The binder covers a largely acidic patch of helix and loop, with an exposed leucine and an arginine among the carboxylates, on the Cys-tRNA(Pro)/Cys-tRNA(Cys) deacylase from Coriobacteriales. It is a 65-residue minibinder that meets this surface mainly through its first two helices.

Target sequence: MAKKDKVQKTNAMRELDRAGISYEARELEGEEDISRGLGVRMAHEAGEDPDSAFKTLVCVAPSGNHVVCCIPVAQEVDLKKAAAAAGEKSLTLFPWRELEGLTGYVRGGCSPIGMKRQLPTLIDERAQLFERISVSGGRRGLSLMVEPDALLDFLGASYADITRV

Starting binder: MNRERKIEPIRAVIRFKAKPLDNPGNQRRMRAAAELARRQGYAELADRAQRATSEQELEDLFRSL

Structure prediction before any mutation:
Amino acid sequence: MAKKDKVQKTNAMRELDRAGISYEARELEGEEDISRGLGVRMAHEAGEDPDSAFKTLVCVAPSGNHVVCCIPVAQEVDLKKAAAAAGEKSLTLFPWRELEGLTGYVRGGCSPIGMKRQLPTLIDERAQLFERISVSGGRRGLSLMVEPDALLDFLGASYADITRV
Amino acid sequence: MNRERKIEPIRAVIRFKAKPLDNPGNQRRMRAAAELARRQGYAELADRAQRATSEQELEDLFRSL
Repeated sequence: MAKKDKVQKTNAMRELDRAGISYEARELEGEEDISRGLGVRMAHEAGEDPDSAFKTLVCVAPSGNHVVCCIPVAQEVDLKKAAAAAGEKSLTLFPWRELEGLTGYVRGGCSPIGMKRQLPTLIDERAQLFERISVSGGRRGLSLMVEPDALLDFLGASYADITRV
Repeated sequence: MNRERKIEPIRAVIRFKAKPLDNPGNQRRMRAAAELARRQGYAELADRAQRATSEQELEDLFRSL
């Protein structure tokens, strides 16, 4: 029995399906201790390299423009590098309390795919080190394994060096 | 940047080089990893990994990291 048939589809999954982009949906089985970090735990359970699990952060510039940054879960965004890559003077993290209104996603379930409106997106260049990376599937406990170049093209995103040393 | 992060692209070059040569996705990924490795100062190691003709060569290179 295919695991994909048992997972309720999110907007992110529906958009990938519509675009014909291959992915594998993975969910945490049973109740898990969230204190260990959801992204790291999901990578461990799937047997994937923890460095191939990516988190999605939304940043905002003084211009009012938003910039989405996808970076490895164990890393921190370098706001100066991200601003330069996005063509902005500076960036700050977008307030988490306002995230759902902007993206349609809750904290801990923010996918770069299927946001209420498409925002400029940067994917950390280290995504290219893997055949597949995981991103949030649009709800807590759901990840989607996708080929990074396919994700990049779908989002109209750019690779850039955007993590802190 | 710590050394482990600097050598991650070289590890990726070796990993993709060891995969089937007739898969163009593996070649593309190897080239992308090698470019990152060159920017981290490991151009010679990237070139050696890309030129390797045996699994022993790749294994020796991996151990030297």

Every structure and binding outcome here is a computed estimate, and none has been measured. Each step makes one or two substitutions in the baseline, the best design up to that point, and is judged against it.

## Step 1: F16E

Say we engineer F16E into the binder's first helix. Gain, loss, or no real change in binding?

Result: A predicted loss. F16 lies against target L129, F130 and E131, whereas glutamate only grazes L129. Binder R29 also loses its salt bridge to target E147. The acid probably gives up hydrophobic packing while bringing negative charge near E131.

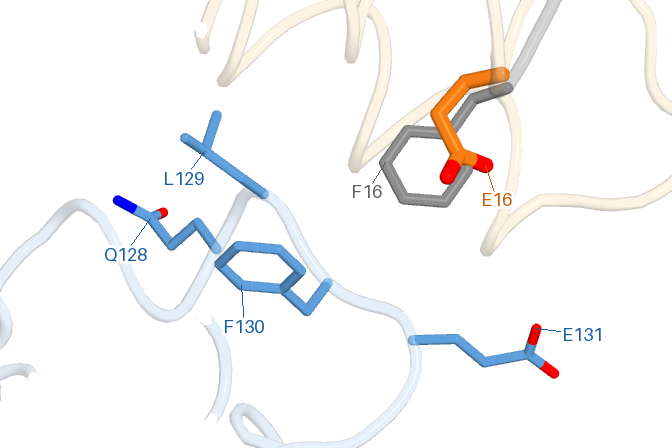
F16E beside target Q128, L129, F130 and E131, with the old side chain gray, the new one orange and target residues blue. These views use one predicted model apiece and draw its polar contacts as dashes; the text counts only contacts that most of the models share.

## Step 2: A12V

Could you say whether, after A12V in helix 1, the binder attaches better than before?

Result: No, it is predicted to attach far less well. A12 rests on target L129, and with valine no reliable complex emerges. The spot may be too tight for a branched side chain.

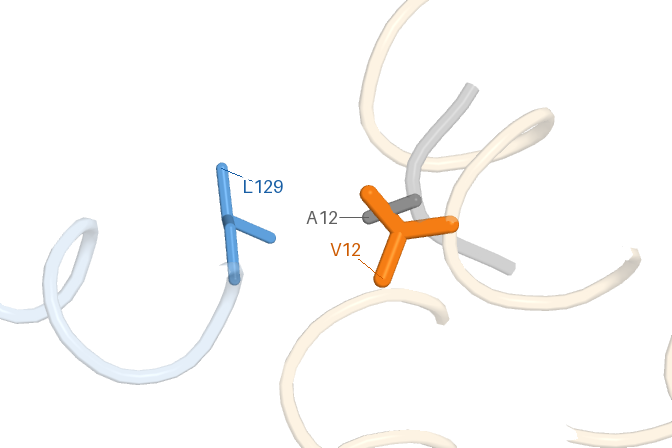
A12V beside target L129.

## Step 3: E8Q

How would binding shift if the binder took on E8Q in helix 1?

Result: It is predicted to strengthen. E8 forms a salt bridge with target R126 but sits close to the negative target D51. Glutamine hydrogen-bonds to both and still touches target L129, so it likely relieves repulsion while keeping a polar link. E8Q joins the baseline.

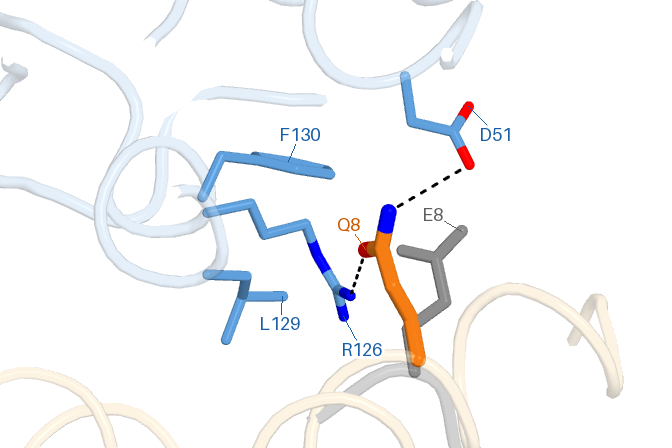
E8Q among target D51, R126, L129 and F130.

## Step 4: A32L

With A32L in helix 2, does the binder become less sticky toward the target?

Result: Yes, much less sticky in the prediction. Both side chains meet target Q128, but binder L36 loses contact with target R126. Leucine's bulk may prop the helix away from the surface.

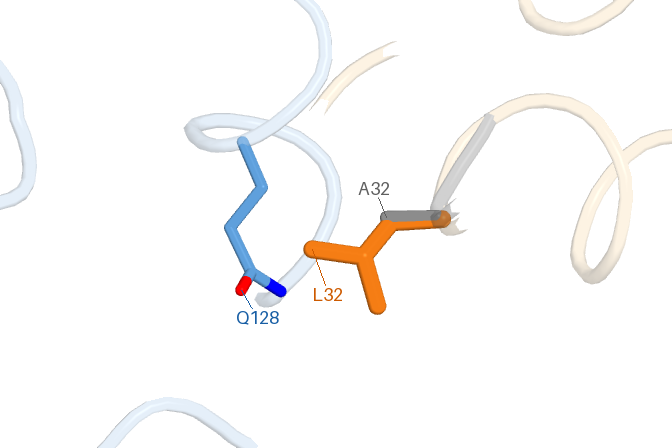
A32L beside target Q128, with the old binder laid onto the new pose.

## Step 5: R5L

What is the binding consequence of R5L, early in helix 1?

Result: Enhanced binding is predicted. R5 hydrogen-bonds to target Q75, T163 and the R164 backbone, but lies near the positive target R126. Leucine gives up those bonds, nestles against target Q75 and V165, and keeps the backbone hydrogen bond to R126. Binder N26 also gains a hydrogen bond to target E131. Packing without repulsion seems the better bargain, and R5L is carried forward.

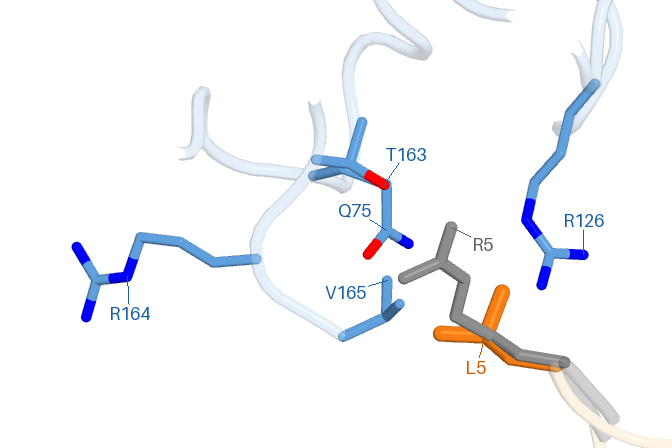
R5L among target Q75, R126, T163, R164 and V165.

## Step 6: L5E

How does L5E, at that same position, compare with the baseline?

Result: It is expected to underperform by a wide margin. Glutamate only brushes target Q75 and R126, losing leucine's packing and backbone hydrogen bond. No salt bridge to R126 forms, which suggests that nonpolar contact matters more here than opposite charge.

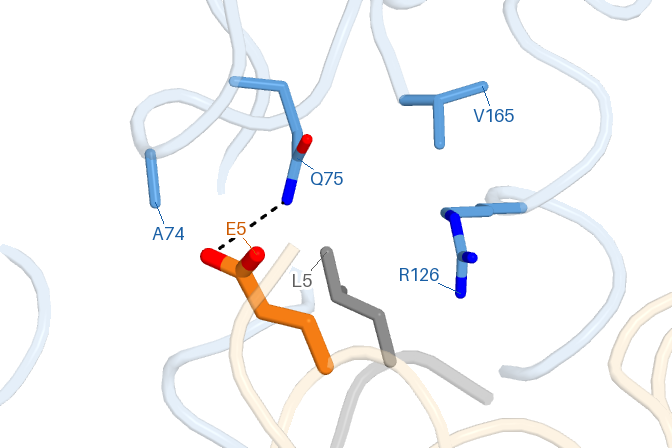
L5E near target A74, Q75, R126 and V165.

## Step 7: Q8R/R15K

Say we build Q8R/R15K into helix 1. Gain, loss, or no real change?

Result: A large predicted loss. R8 forms salt bridges with target D49 and D51 but drops glutamine's hydrogen bond to target R126. K15 lacks arginine's bond to the target L129 backbone, and binder L5 and N26 lose their hydrogen bonds too. The new salt bridges apparently cannot compensate, though neither substitution is tested alone.

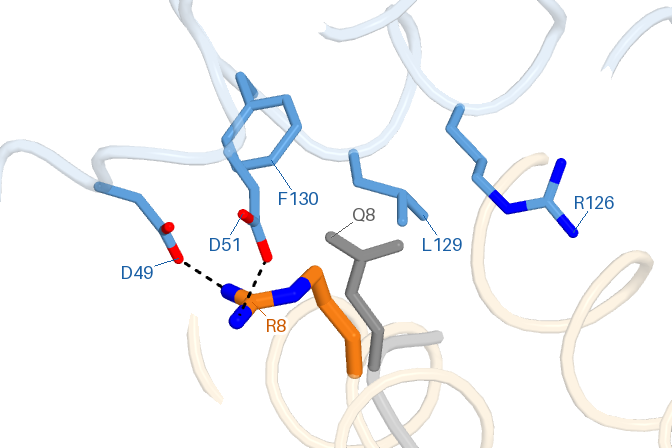
Q8R among target D49, D51, R126, L129 and F130.

## Step 8: R28H/L36W

After R28H/L36W in helix 2, does the binder attach better?

Result: No, its modelled attachment is far worse. In the baseline, R28 pairs with target D149 and L36 leans on target E125 and R126. The variant cannot be placed with confidence. Histidine's shorter reach and weaker charge, tryptophan's bulk, or both could be responsible.

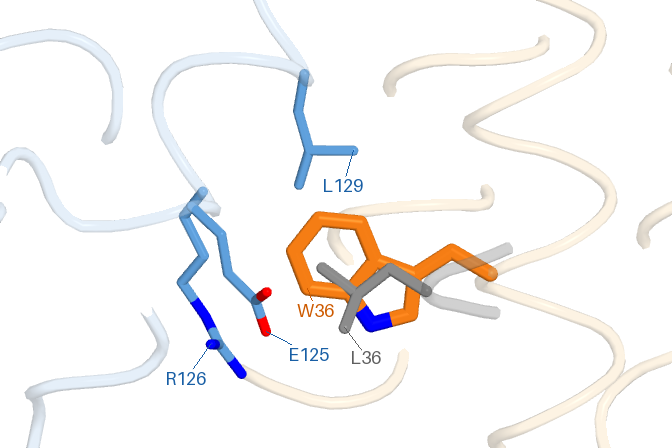
L36W near target E125, R126 and L129.

## Step 9: M1Y/R29N

How would binding shift with M1Y/R29N, at the binder's N-terminus and in helix 2?

Result: It is predicted to weaken sharply. M1 touches target V165, while R29 lies along target E131 and forms a salt bridge with target E147. The variant finds no dependable position. Losing a positive charge among acids is a plausible cause, but the tyrosine may contribute.

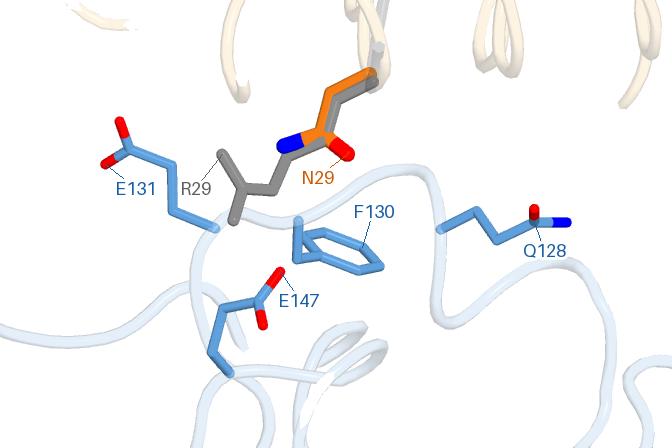
R29N near target Q128, F130, E131 and E147, with the variant laid onto the earlier pose.

## Step 10: A12Q/R29G

With A12Q/R29G, one substitution in each contacting helix, does the binder become less sticky?

Result: Yes, it is computed to be far less sticky, with no convincing bound arrangement. Glutamine may crowd target L129, where A12 fits. Glycine removes the side chain that pairs with target E147 and may also loosen helix 2. The two effects cannot be separated.

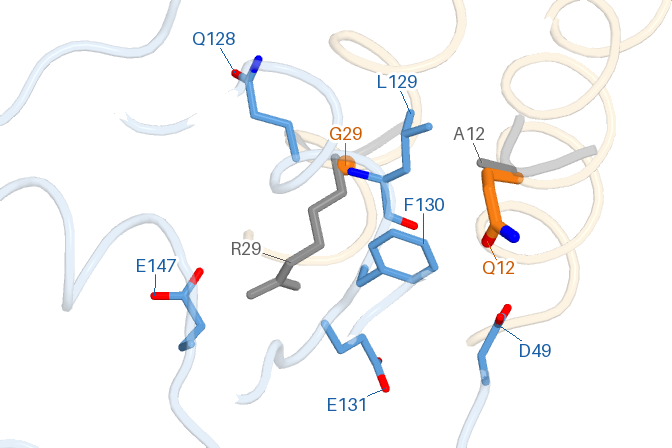
A12Q/R29G near target D49, Q128, L129, F130, E131 and E147, overlaid on the earlier pose.

## Step 11: F16Y/K19Y

What does F16Y/K19Y, in helix 1 and the following loop, mean for binding?

Result: Greatly reduced binding is predicted. Baseline F16 covers target L129, F130 and E131, and K19 forms a salt bridge with E131. The variant's placement is uncertain. A hydroxyl at position 16 may be hard to bury, and tyrosine at 19 lacks lysine's charge. Either could matter.

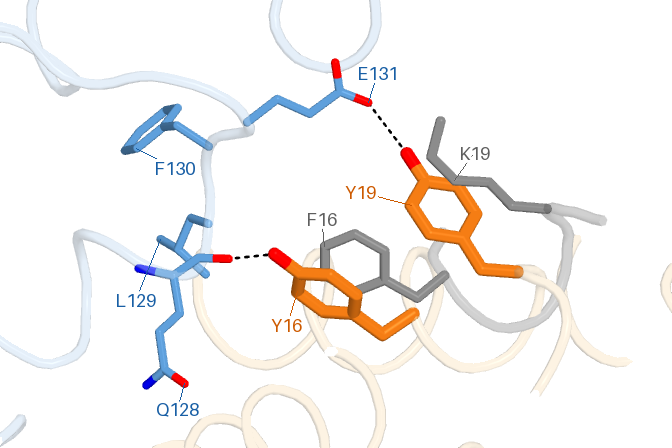
F16Y/K19Y beside target Q128, L129, F130 and E131.

## Step 12: L36Y/R39H

How does L36Y/R39H in helix 2 fare against the baseline?

Result: It is predicted to fall far short, and yields no trustworthy complex. Both original residues engage target E125, L36 by packing and R39 by a salt bridge. A rigid ring at 36 may fit poorly, and a mostly neutral histidine probably cannot replace the charge pair.

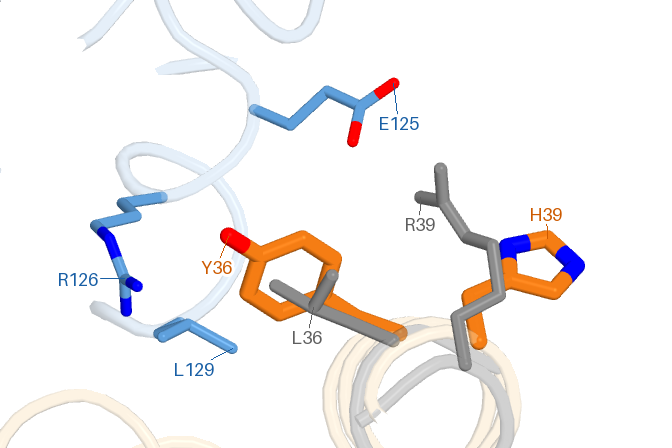
L36Y/R39H near target E125, R126 and L129.

## Step 13: R39N/Q40W

Suppose helix 2 carries R39N/Q40W. Gain, loss, or no real change?

Result: A predicted loss. Where Q40 hardly reaches target R126, tryptophan lies against it and hydrogen-bonds to target E125. However, N39 loses the salt bridge to E125, and binder L5 and N26 lose their hydrogen bonds to the target. These losses seem to outweigh the new contacts.

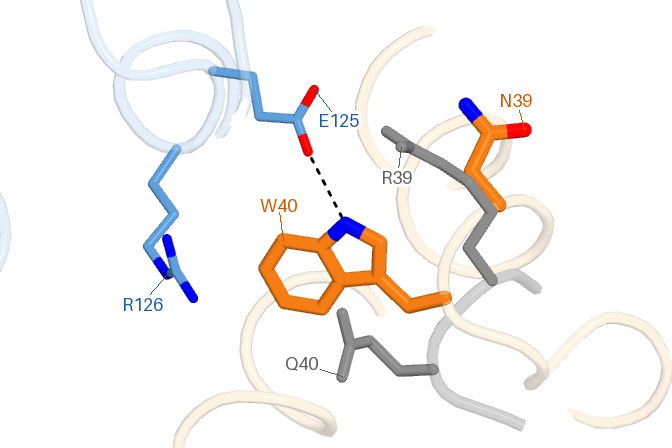
R39N/Q40W beside target E125 and R126.

## Step 14: L36N/Q40E

Could you say whether L36N/Q40E in helix 2 makes the binder attach better?

Result: No, it is expected to attach far less well, and no clear binding mode appears. Asparagine shortens and makes polar a side chain that rests on target E125 and R126, while E40 adds an acid that E125 may repel. Either change could be at fault.

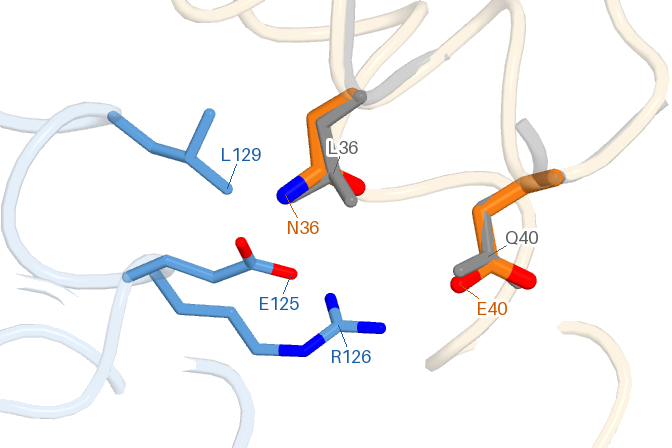
L36N/Q40E near target E125, R126 and L129, overlaid on the earlier pose.

## Step 15: R15S/L36M

How would binding shift if the binder took on R15S/L36M, in helices 1 and 2?

Result: It is predicted to strengthen. M36 keeps leucine's contact with target E125 and trades target R126 for L129, while S15 gives up the hydrogen bond to the L129 backbone. Binder R29 gains packing against target Q128, and binder K19 loses its salt bridge. Flexible methionine may fit the surface better, but the credit belongs to the pair. Both enter the baseline.

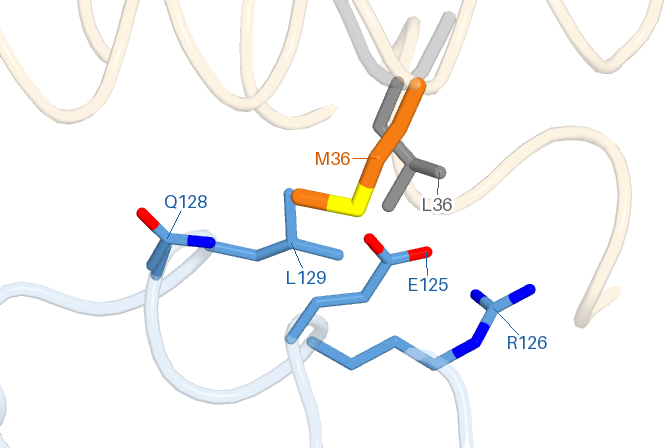
L36M among target E125, R126, Q128 and L129.

## Step 16: N26Y

With N26Y in helix 2, does the binder become less sticky?

Result: Yes, far less sticky by prediction. N26 touches and hydrogen-bonds to target E131, whereas tyrosine makes no lasting contact. The binder shifts, parting its M1, L5 and Q8 from target V165, Q75 and L129 respectively, and new contacts elsewhere apparently do not make up for this. The ring probably cannot fill the small amide's role.

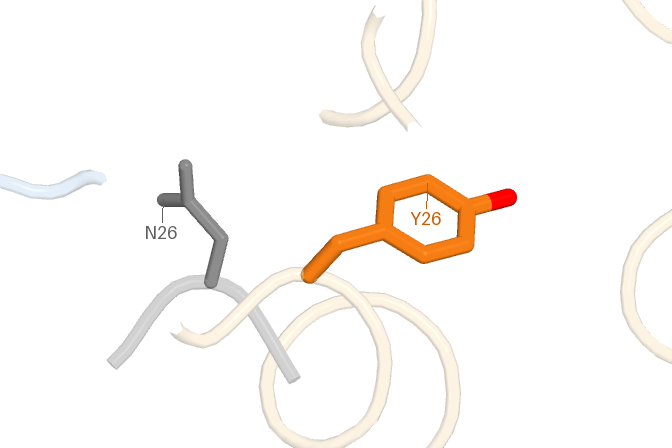
N26Y with the old binder laid onto the new pose and no target residue close enough to draw.

## What does this target want from a binder?

The best design is the one from step 15. It carries R5L/E8Q/R15S/L36M, has a confidently modelled interface, and is predicted to bind far better than the start.

Its sequence: MNRELKIQPIRAVISFKAKPLDNPGNQRRMRAAAEMARRQGYAELADRAQRATSEQELEDLFRSL

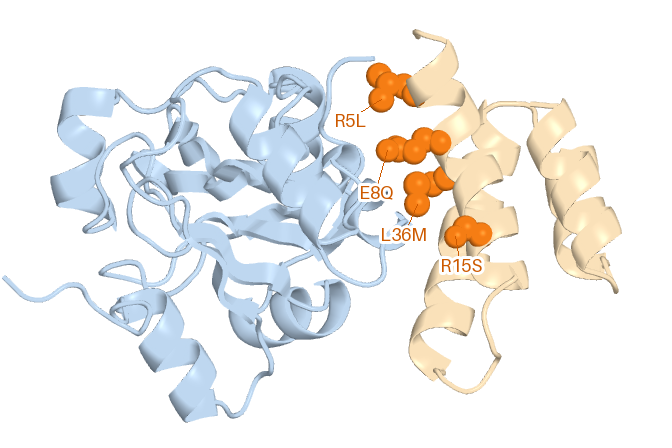
The whole final complex, with the target pale blue, the binder pale orange and the side chains that differ from the start as orange spheres.

The predictions favor a snug nonpolar cover over target L129, made by binder P9, A12, F16 and M36. They prefer small alanines at binder positions 12 and 32, phenylalanine at 16, and a flexible nonpolar chain at 36, although that position is only tested in pairs. Near target R126 they favor neutral side chains, with leucine at binder position 5 and glutamine at 8.

Around this core, the favored design meets the target's acids with polar partners: binder N26 with E131, R28 with D149, R29 with E147 and D149, and R39 with E125. Every variant replacing one of those arginines fares worse, though each carries a second substitution. The predictions argue against extra bulk at 12, 26 and 32, acids at 5, 8 and 16 and, less certainly, aromatic or short polar residues at 36. An added salt bridge or hydrogen bond is no assurance of better predicted binding when existing contacts are lost along with it.